Client: My target is the uncharacterized Arabidopsis thaliana protein At4g17700: MEEYEFLVRVREAGGFDIEHLMDTKPSSCVIGCREFDNNDDYNAHIVLFARMGIHKYNMIQGTNLQLSCVEKYNYRSPRVYSAFYITLIAKDPDACNSLVTFQTRVVEEGFNMTKLSCNIARPKPGPQENAALPRHSVDLEPVDVFYKGSLPEWPPEDAFNDNI

My starting design is an antibody Fv: VH: EVQLVESGGGVVQPGRSLRLSCSASGFYFSDWAMSWVRQAPGKGLEWVAYIRYEGSNKYYADSVKGRFTISRDNSKNTLFLQMDSLRPEDTGVYFCARERDYEHFDYWGQGTPVTVSS VL: DIQMTQSPSSLSASVGDRVTITCRASQGIYNYLTWYQQTPGKAPKLLIYDASNLETGVPSRFSGSGSGTDYTFTISSLQPEDIATYYCQQYYNNPYTFGQGTKLQIT

Backbone model:
């Protein structure tokens, strides 16, 4: 299977839930699929990206979701434009600490976090909504009036040592 | 400060060949995928060819497959398009474009004109 | 190949007007769509990617929206420097394809 054809299948699946495609992945493809392992040192980049996605959602929607854990992530890293599709569990203190599966897409332009942007940040859609969602069709309106919760704390300085 | 400068265009007869070059500066060329896009006189844009940053993956529009060859020399920051068996419908301005690998084009050169006529 | 159809093919408007251009794909493209501006004799310039994301340095009067097969590009208040031909392009699938263009003029 050619790399571009595989990428189209990933795009049709929405980028977050692609494990079923990985056994057909071409060897030249730079797509990785990782479960977040309790025995790994935390990847400071992935935790930072997860918190950025939650923060953006909270600012726009006026919520106070908190990161509980990262479940998995998929990435495409063709050098200077890396995209990370992160699936995580968020806790909602305003809903009796209920847990919600949350999805965020974070793009890193350049190396060593030269420029980061988040273009998807949402609770995971229901099964009927699991069709490939438009990358920027989620209405993330600016939160320019007020914010209901505390801003996320920035990760410790050592969280950025992954490039050593 | 990103610059893409195309050269090698000209007027040629059908069936002849041309080699276009695109000189890149202001960025790390070897980190970026590249494409050629053409525009016939008074017409819209047509993608022609793609090459990945390491040069291993190449794609072509059906209208040019078997006649055109895209290549790059990362040590010289240069993209190439070898155009063989040229036809009058290949006439147009040829742009080199930097792309976010299988994504959109964020910088374009000014283009080099190619005319294929008797 | 995914065919991209723009409407209208040409348009005249006054400074300050709201301008809307549409782009229709022959199949769903999941917001893998860009809008380019091309002034006469120049290369195209990227304005909007992923259907609705404004490229850095592009004025906020430009916007994009849409989903599925139907996409819209809007200039909220037309300025004299906006005279150009505008192209949509899908990058959902190979080959990349462009709309035929919309020529915008000021009356």
């Amino acid at each position: 299977m050619e790399e571009y054809e595989f990428l189209v299948r990933v795009r049709e699946a929405g980028g977050f839930d692609i494990e079923h495609l990985m056994d057909t992945k071409p060897s030249s493809c730079v797509i990785g699929c990782r479960e977040f392992d309790n025995n790994d040192d935390y990847n400071a980049h992935i935790v930072l990206f997860a918190r950025m996605g939650i923060h953006k959602y909270n600012m726009i929607q006026g919520t106070n979701l908190q990161l509980s854990c990262v479940e998995k992530y998929n990435y495409r890293s063709p050098r200077v434009y890396s995209a990370f599709y992160i699936t995580l569990i968020a806790k909602d203190p305003d809903a009796c600490n209920s847990l919600v599966t949350f999805q965020t897409r974070v793009v890193e332009e350049g190396f060593n976090m030269t420029k980061l942007s988040c273009n998807i940040a949402r609770p995971k859609p229901g099964p009927q909504e699991n069709a490939a969602l438009p990358r920027h069709s989620v209405d993330l309106e600016p939160v320019d009036v007020f914010y209901k919760g505390s801003l996320p704390e920035w990760p410790p300085e050592d969280a950025f040592n992954d490039n050593i | 400060e990103v610059q893409l400068v195309e050269s090698g265009g000209g007027v040629v007869q059908p069936g002849r060949s041309l080699r276009l070059s695109c000189s890149a500066s202001g960025f790390y060329f070897s980190d970026w995928a590249m494409s050629w896009v053409r525009q016939a006189p008074g017409k819209g844009l047509e993608w022609v060819a793609y090459i990945r940053y390491e040069g291993s993956n190449k794609y072509y529009a059906d209208s040019v497959k078997g006649r055109f060859t895209i290549s790059r020399d990362n040590s010289k920051n240069t993209l190439f398009l070898q155009m063989d068996s040229l036809r009058p419908e290949d006439t147009g301005v040829y742009f080199c474009a930097r792309e976010r690998d299988y994504e959109h084009f964020d910088y374009w050169g000014q283009g080099t004109p190619v005319t294929v006529s008797s | 190949d995914i065919q991209m159809t723009q409407s209208p093919s040409s348009l005249s408007a006054s400074v300050g007007d709201r301008v809307t251009i549409t782009c229709r794909a022959s199949q769903g493209i999941y917001n893998y769509l860009t809008w380019y501006q091309q002034t006469p004799g120049k290369a195209p310039k990227l304005l909007i990617y992923d259907a609705s994301n404004l490229e850095t340095g592009v004025p906020s009067r430009f916007s994009g929206s849409g989903s599925g097969t139907d996409y819209t590009f809007t200039i909220s208040s037309l300025q004299p420097e906006d005279i150009a031909t505008y192209y949509c392009q899908q990058y959902y699938n190979n080959p990349y394809t462009f709309g035929q263009g919309t020529k915008l003029q000021i009356t």

How does it sit?

Consultant: Every structure and binding effect here is a computed estimate, not a measurement. HC and LC mark the binder's heavy and light chains, and each chain is numbered sequentially. The first two HC binding loops cover target Pro78 to Val80, and the second also reaches target Glu3. The third bridges that target loop and a helix running through Glu3, Tyr4 and Arg11, where the LC makes most of its contacts.

Client: HC Tyr28 has no stable target contact. Would I regret ordering HC Tyr28Met?

Consultant: Probably; predicted binding gets worse. No reliable pose emerges, so contacts can't explain why.

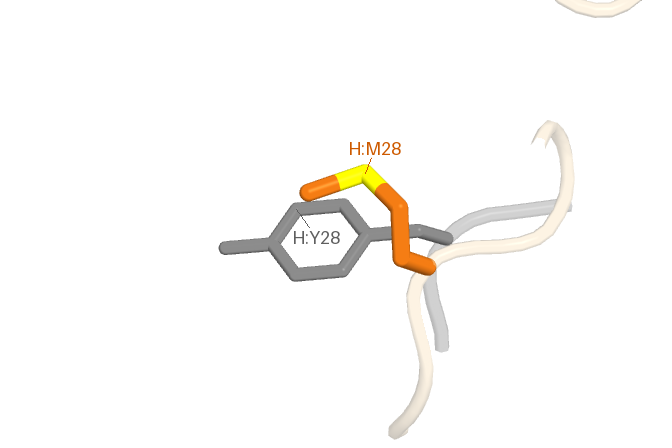
HC Tyr28Met has no target residue near enough to draw; close-ups show old side chains gray, new ones orange and target residues blue. Dashes in these pictures mark polar contacts in a single prediction; the text follows the consensus of the predictions, so the two can differ.

Client: HC Tyr102 lies against target Glu3, Tyr4 and Leu7, hydrogen-bonding to Glu3 and, through its backbone, to Arg11. Should I expect HC Tyr102Val to leave binding intact?

Consultant: Expect a change for the worse. The binder's placement becomes uncertain. Valine is presumably too short to span that stretch of helix, and it lacks the hydroxyl.

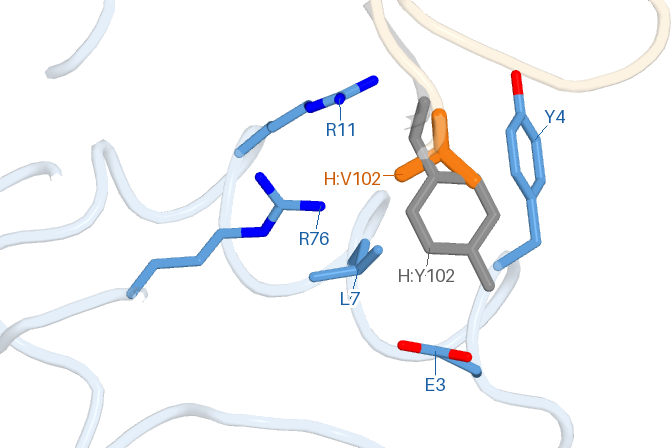
HC Tyr102Val is shown with target Glu3, Tyr4, Leu7, Arg11 and Arg76.

Client: Back at HC Tyr28, with no steady partner, how does HC Tyr28Arg compare with the baseline?

Consultant: It is predicted to bind better and becomes the baseline. The arginine only grazes target Phe111, but elsewhere HC Arg100 meets target Val80, HC Glu103 hydrogen-bonds to target Tyr81, and LC Tyr30 meets target Glu12. Given methionine's result, simply removing the ring seems insufficient; positive charge may suit this acidic target.

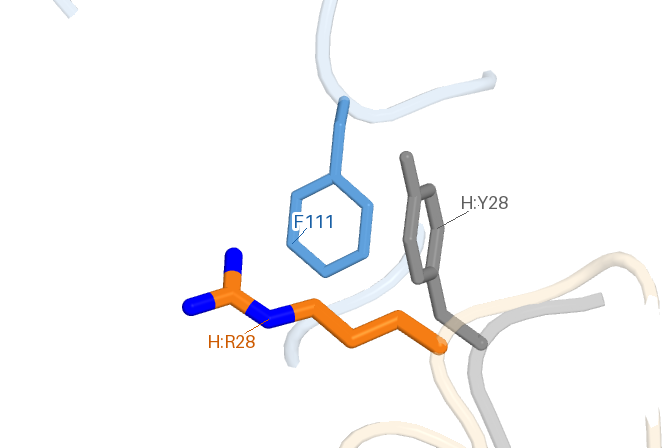
HC Tyr28Arg is shown with target Phe111.

Client: HC Arg52 forms a salt bridge with target Glu3 and hydrogen-bonds to the backbone of target Ser28. Should I prioritize HC Arg52Met?

Consultant: No, predicted binding falls sharply. There is no trustworthy pose, but neutral methionine cannot keep a salt bridge, which is the likely cost.

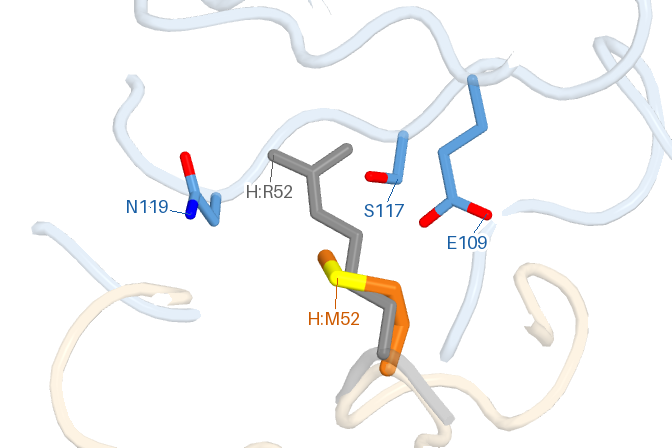
HC Arg52Met is shown with target Glu109, Ser117 and Asn119, the old binder overlaid on the new pose.

Client: The backbone of HC Ser30 hydrogen-bonds to target Arg79. Does HC Ser30Asp improve complementarity?

Consultant: No, modelled binding is about the same, so serine stays. The bond survives, probably because it needs no particular side chain, and aspartate adds no salt bridge. Extra packing elsewhere, including LC Asn31 against target Pro134, brings no clear benefit.

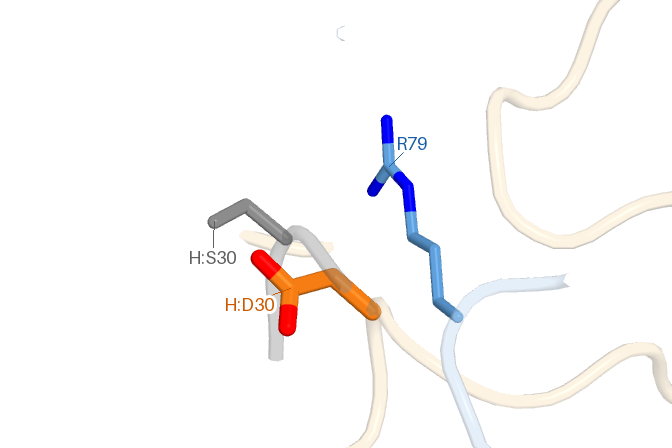
HC Ser30Asp is shown with target Arg79.

Client: Would I regret HC Arg52Val, replacing the arginine that holds target Glu3 and Ser28?

Consultant: Probably; computed binding gets much worse, with no dependable pose. Valine is short as well as uncharged, so it presumably leaves target Glu3 without its partner.

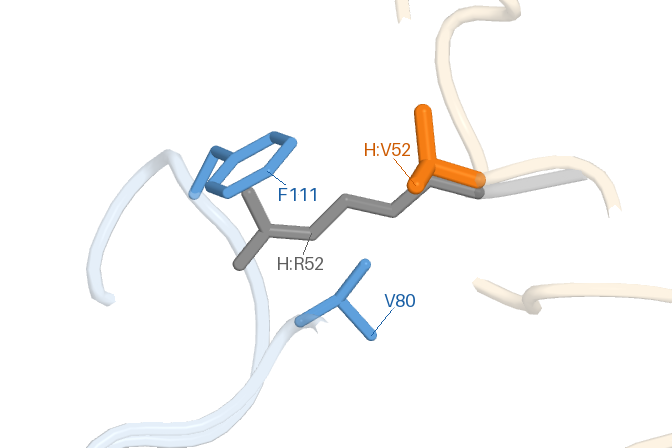
HC Arg52Val is shown with target Val80 and Phe111, the old binder overlaid on the new pose.

Client: With those same Glu3 and Ser28 contacts in play, should HC Arg52Lys leave binding intact or change it?

Consultant: Change it for the better, the prediction says, and this swap joins the baseline. Lysine keeps the salt bridge to target Glu3 without the Ser28 bond. That suggests charge is what matters, though the contacts don't explain why lysine beats arginine.

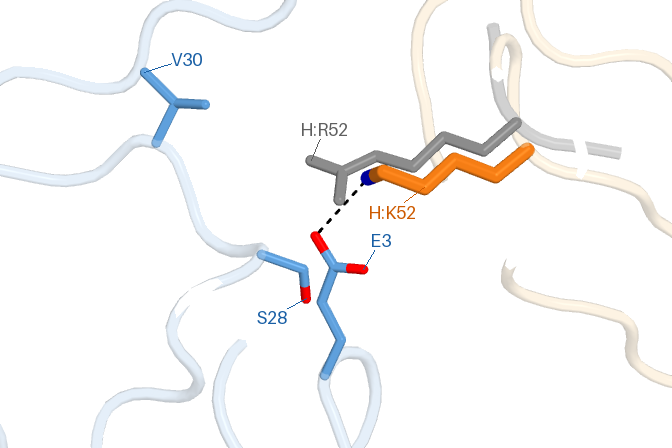
HC Arg52Lys is shown with target Glu3, Ser28 and Val30.

Client: HC His104 makes no lasting target contact. Following HC His104Phe, how does the binder compare with the baseline?

Consultant: It is predicted to bind comparably, so the swap is set aside. Phenylalanine finds no partner either. Changes elsewhere may offset each other: LC Asn53 gains a hydrogen bond to the backbone of target Ser137, while salt bridges to target Arg79 and Arg11 disappear.

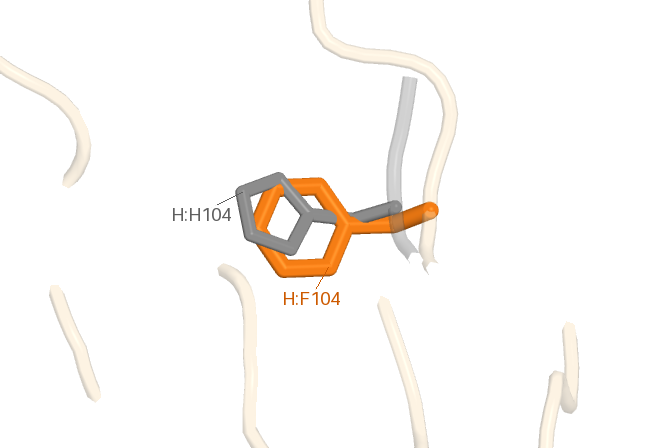
HC His104Phe is shown with no target residue near enough to draw.

Client: LC Asn53 only brushes target Asn119, Ser137, Asp139 and Leu140. Should I prioritize LC Asn53His?

Consultant: No particular reason; predicted binding hardly moves, and the baseline stands. Histidine rests against target Leu140, but HC Asp31 loses its salt bridge to target Arg79. Packing at this edge may be worth little.

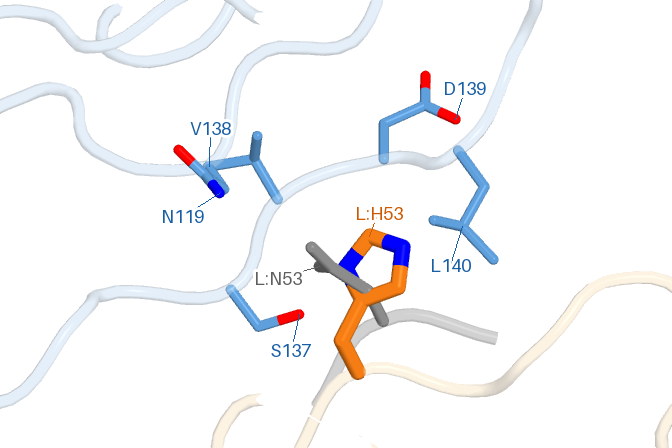
LC Asn53His is shown with target Asn119 and Ser137 through Leu140.

Client: Does HC His104Arg, replacing that unpartnered histidine, improve complementarity?

Consultant: Yes, modelled binding improves, and this step sets the baseline. Arginine just reaches target Glu109, while the salt bridge from HC Glu103 to target Arg11 drops out. Since phenylalanine makes little difference here, attraction to the nearby acid is a plausible reason, though the contact is marginal.

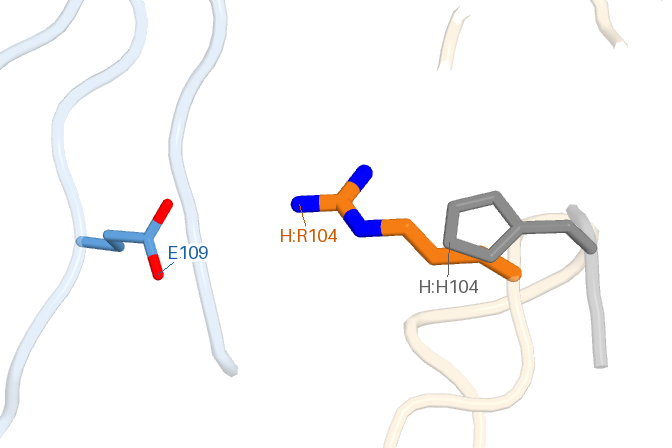
HC His104Arg is shown with target Glu109.

Client: LC Asn94 sits against target Tyr4. Is LC Asn94Leu something I'd regret ordering?

Consultant: No, it improves predicted binding and is carried forward. Leucine also sits against Tyr4, and its nonpolar side chain probably suits the aromatic ring better. HC Tyr59 gains packing with target Glu2, although hydrogen bonds from HC Asn57 to target Glu3 and from the LC Tyr91 backbone to target Tyr4 are lost.

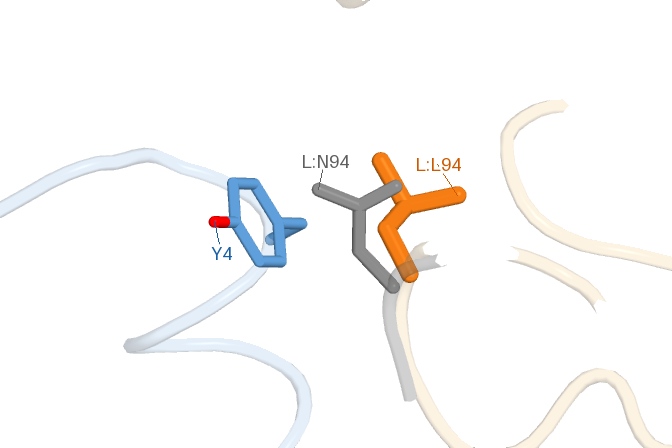
LC Asn94Leu is shown with target Tyr4, the old binder overlaid on the new pose.

Client: HC Lys52 now presses against target Glu3 and pairs with its charge. Should I expect HC Lys52Asn to change binding?

Consultant: Yes, for the worse in the prediction, so lysine stays. Asparagine holds no stable target contact, and HC Asn57 regaining its hydrogen bond to Glu3 apparently cannot compensate. As with methionine and valine, the missing positive charge is the likely cause.

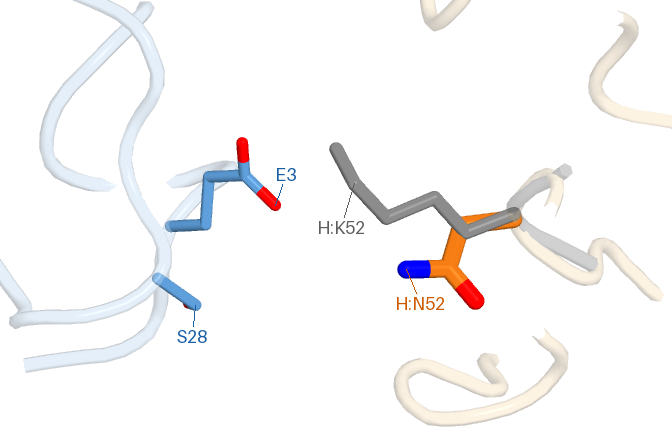
HC Lys52Asn is shown with target Glu3 and Ser28.

Client: HC Asp31 leans on target Arg79. How does HC Asp31Glu compare with the baseline?

Consultant: Computed binding is comparable, so aspartate stays. Glutamate leans on Arg79 too, suggesting either acid serves. LC Tyr32 gains contact with target Arg135, while HC Ser30 loses its backbone bond to target Arg79.

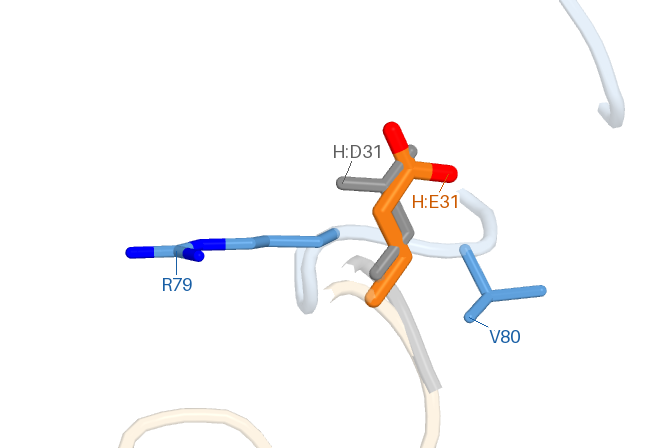
HC Asp31Glu is shown with target Arg79 and Val80.

Client: HC Tyr53 covers target Pro78 and Arg79. Does HC Tyr53Trp improve the fit?

Consultant: No, predicted binding is essentially unchanged, and tyrosine stays. Tryptophan covers the same pair, while other binder residues gain polar contacts and lose some packing. The smaller ring seems sufficient.

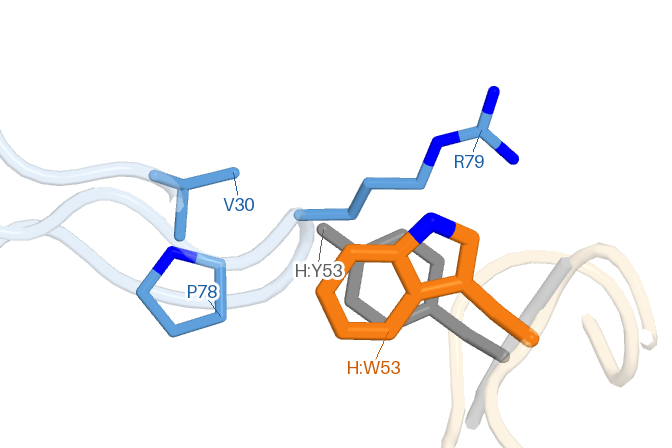
HC Tyr53Trp is shown with target Val30, Pro78 and Arg79.

Client: Which design ranks highest overall?

Consultant: The one carrying HC Tyr28Arg, HC Arg52Lys, HC His104Arg and LC Asn94Leu: VH: EVQLVESGGGVVQPGRSLRLSCSASGFRFSDWAMSWVRQAPGKGLEWVAYIKYEGSNKYYADSVKGRFTISRDNSKNTLFLQMDSLRPEDTGVYFCARERDYERFDYWGQGTPVTVSS VL: DIQMTQSPSSLSASVGDRVTITCRASQGIYNYLTWYQQTPGKAPKLLIYDASNLETGVPSRFSGSGSGTDYTFTISSLQPEDIATYYCQQYYNLPYTFGQGTKLQIT

It is predicted to bind far better than the start, with moderate confidence in its interface.

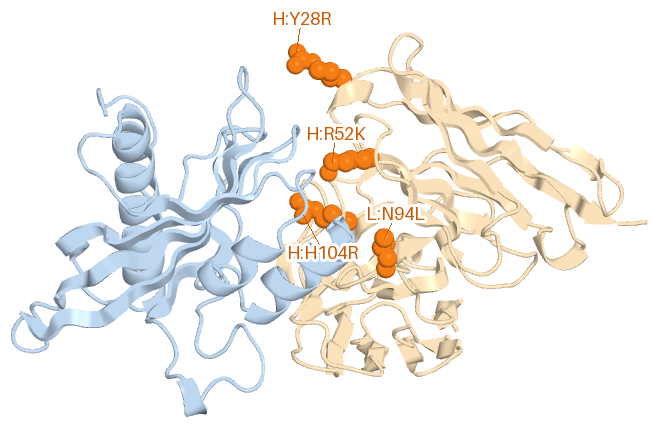
The whole complex shows the target pale blue and the binder pale orange, with side chains that differ from the start as orange spheres.

Client: What does this target want from a binder?

Consultant: The predictions favor a positive charge at HC 52 facing target Glu3, with lysine ahead of arginine. Along the target helix, they favor tyrosine at HC 102 and nonpolar leucine at LC 94, both against Tyr4. They also favor arginine at HC 28 and HC 104, though direct contacts there are faint.

The top design also pairs HC Arg100, Asp101 and Glu103 with target Glu109, Arg76 and Arg11 respectively, but no step tests those positions. Expect little from the swaps at HC 30, 31 and 53 or LC 53. Avoid methionine at HC 28, valine at HC 102 and, above all, uncharged side chains at HC 52.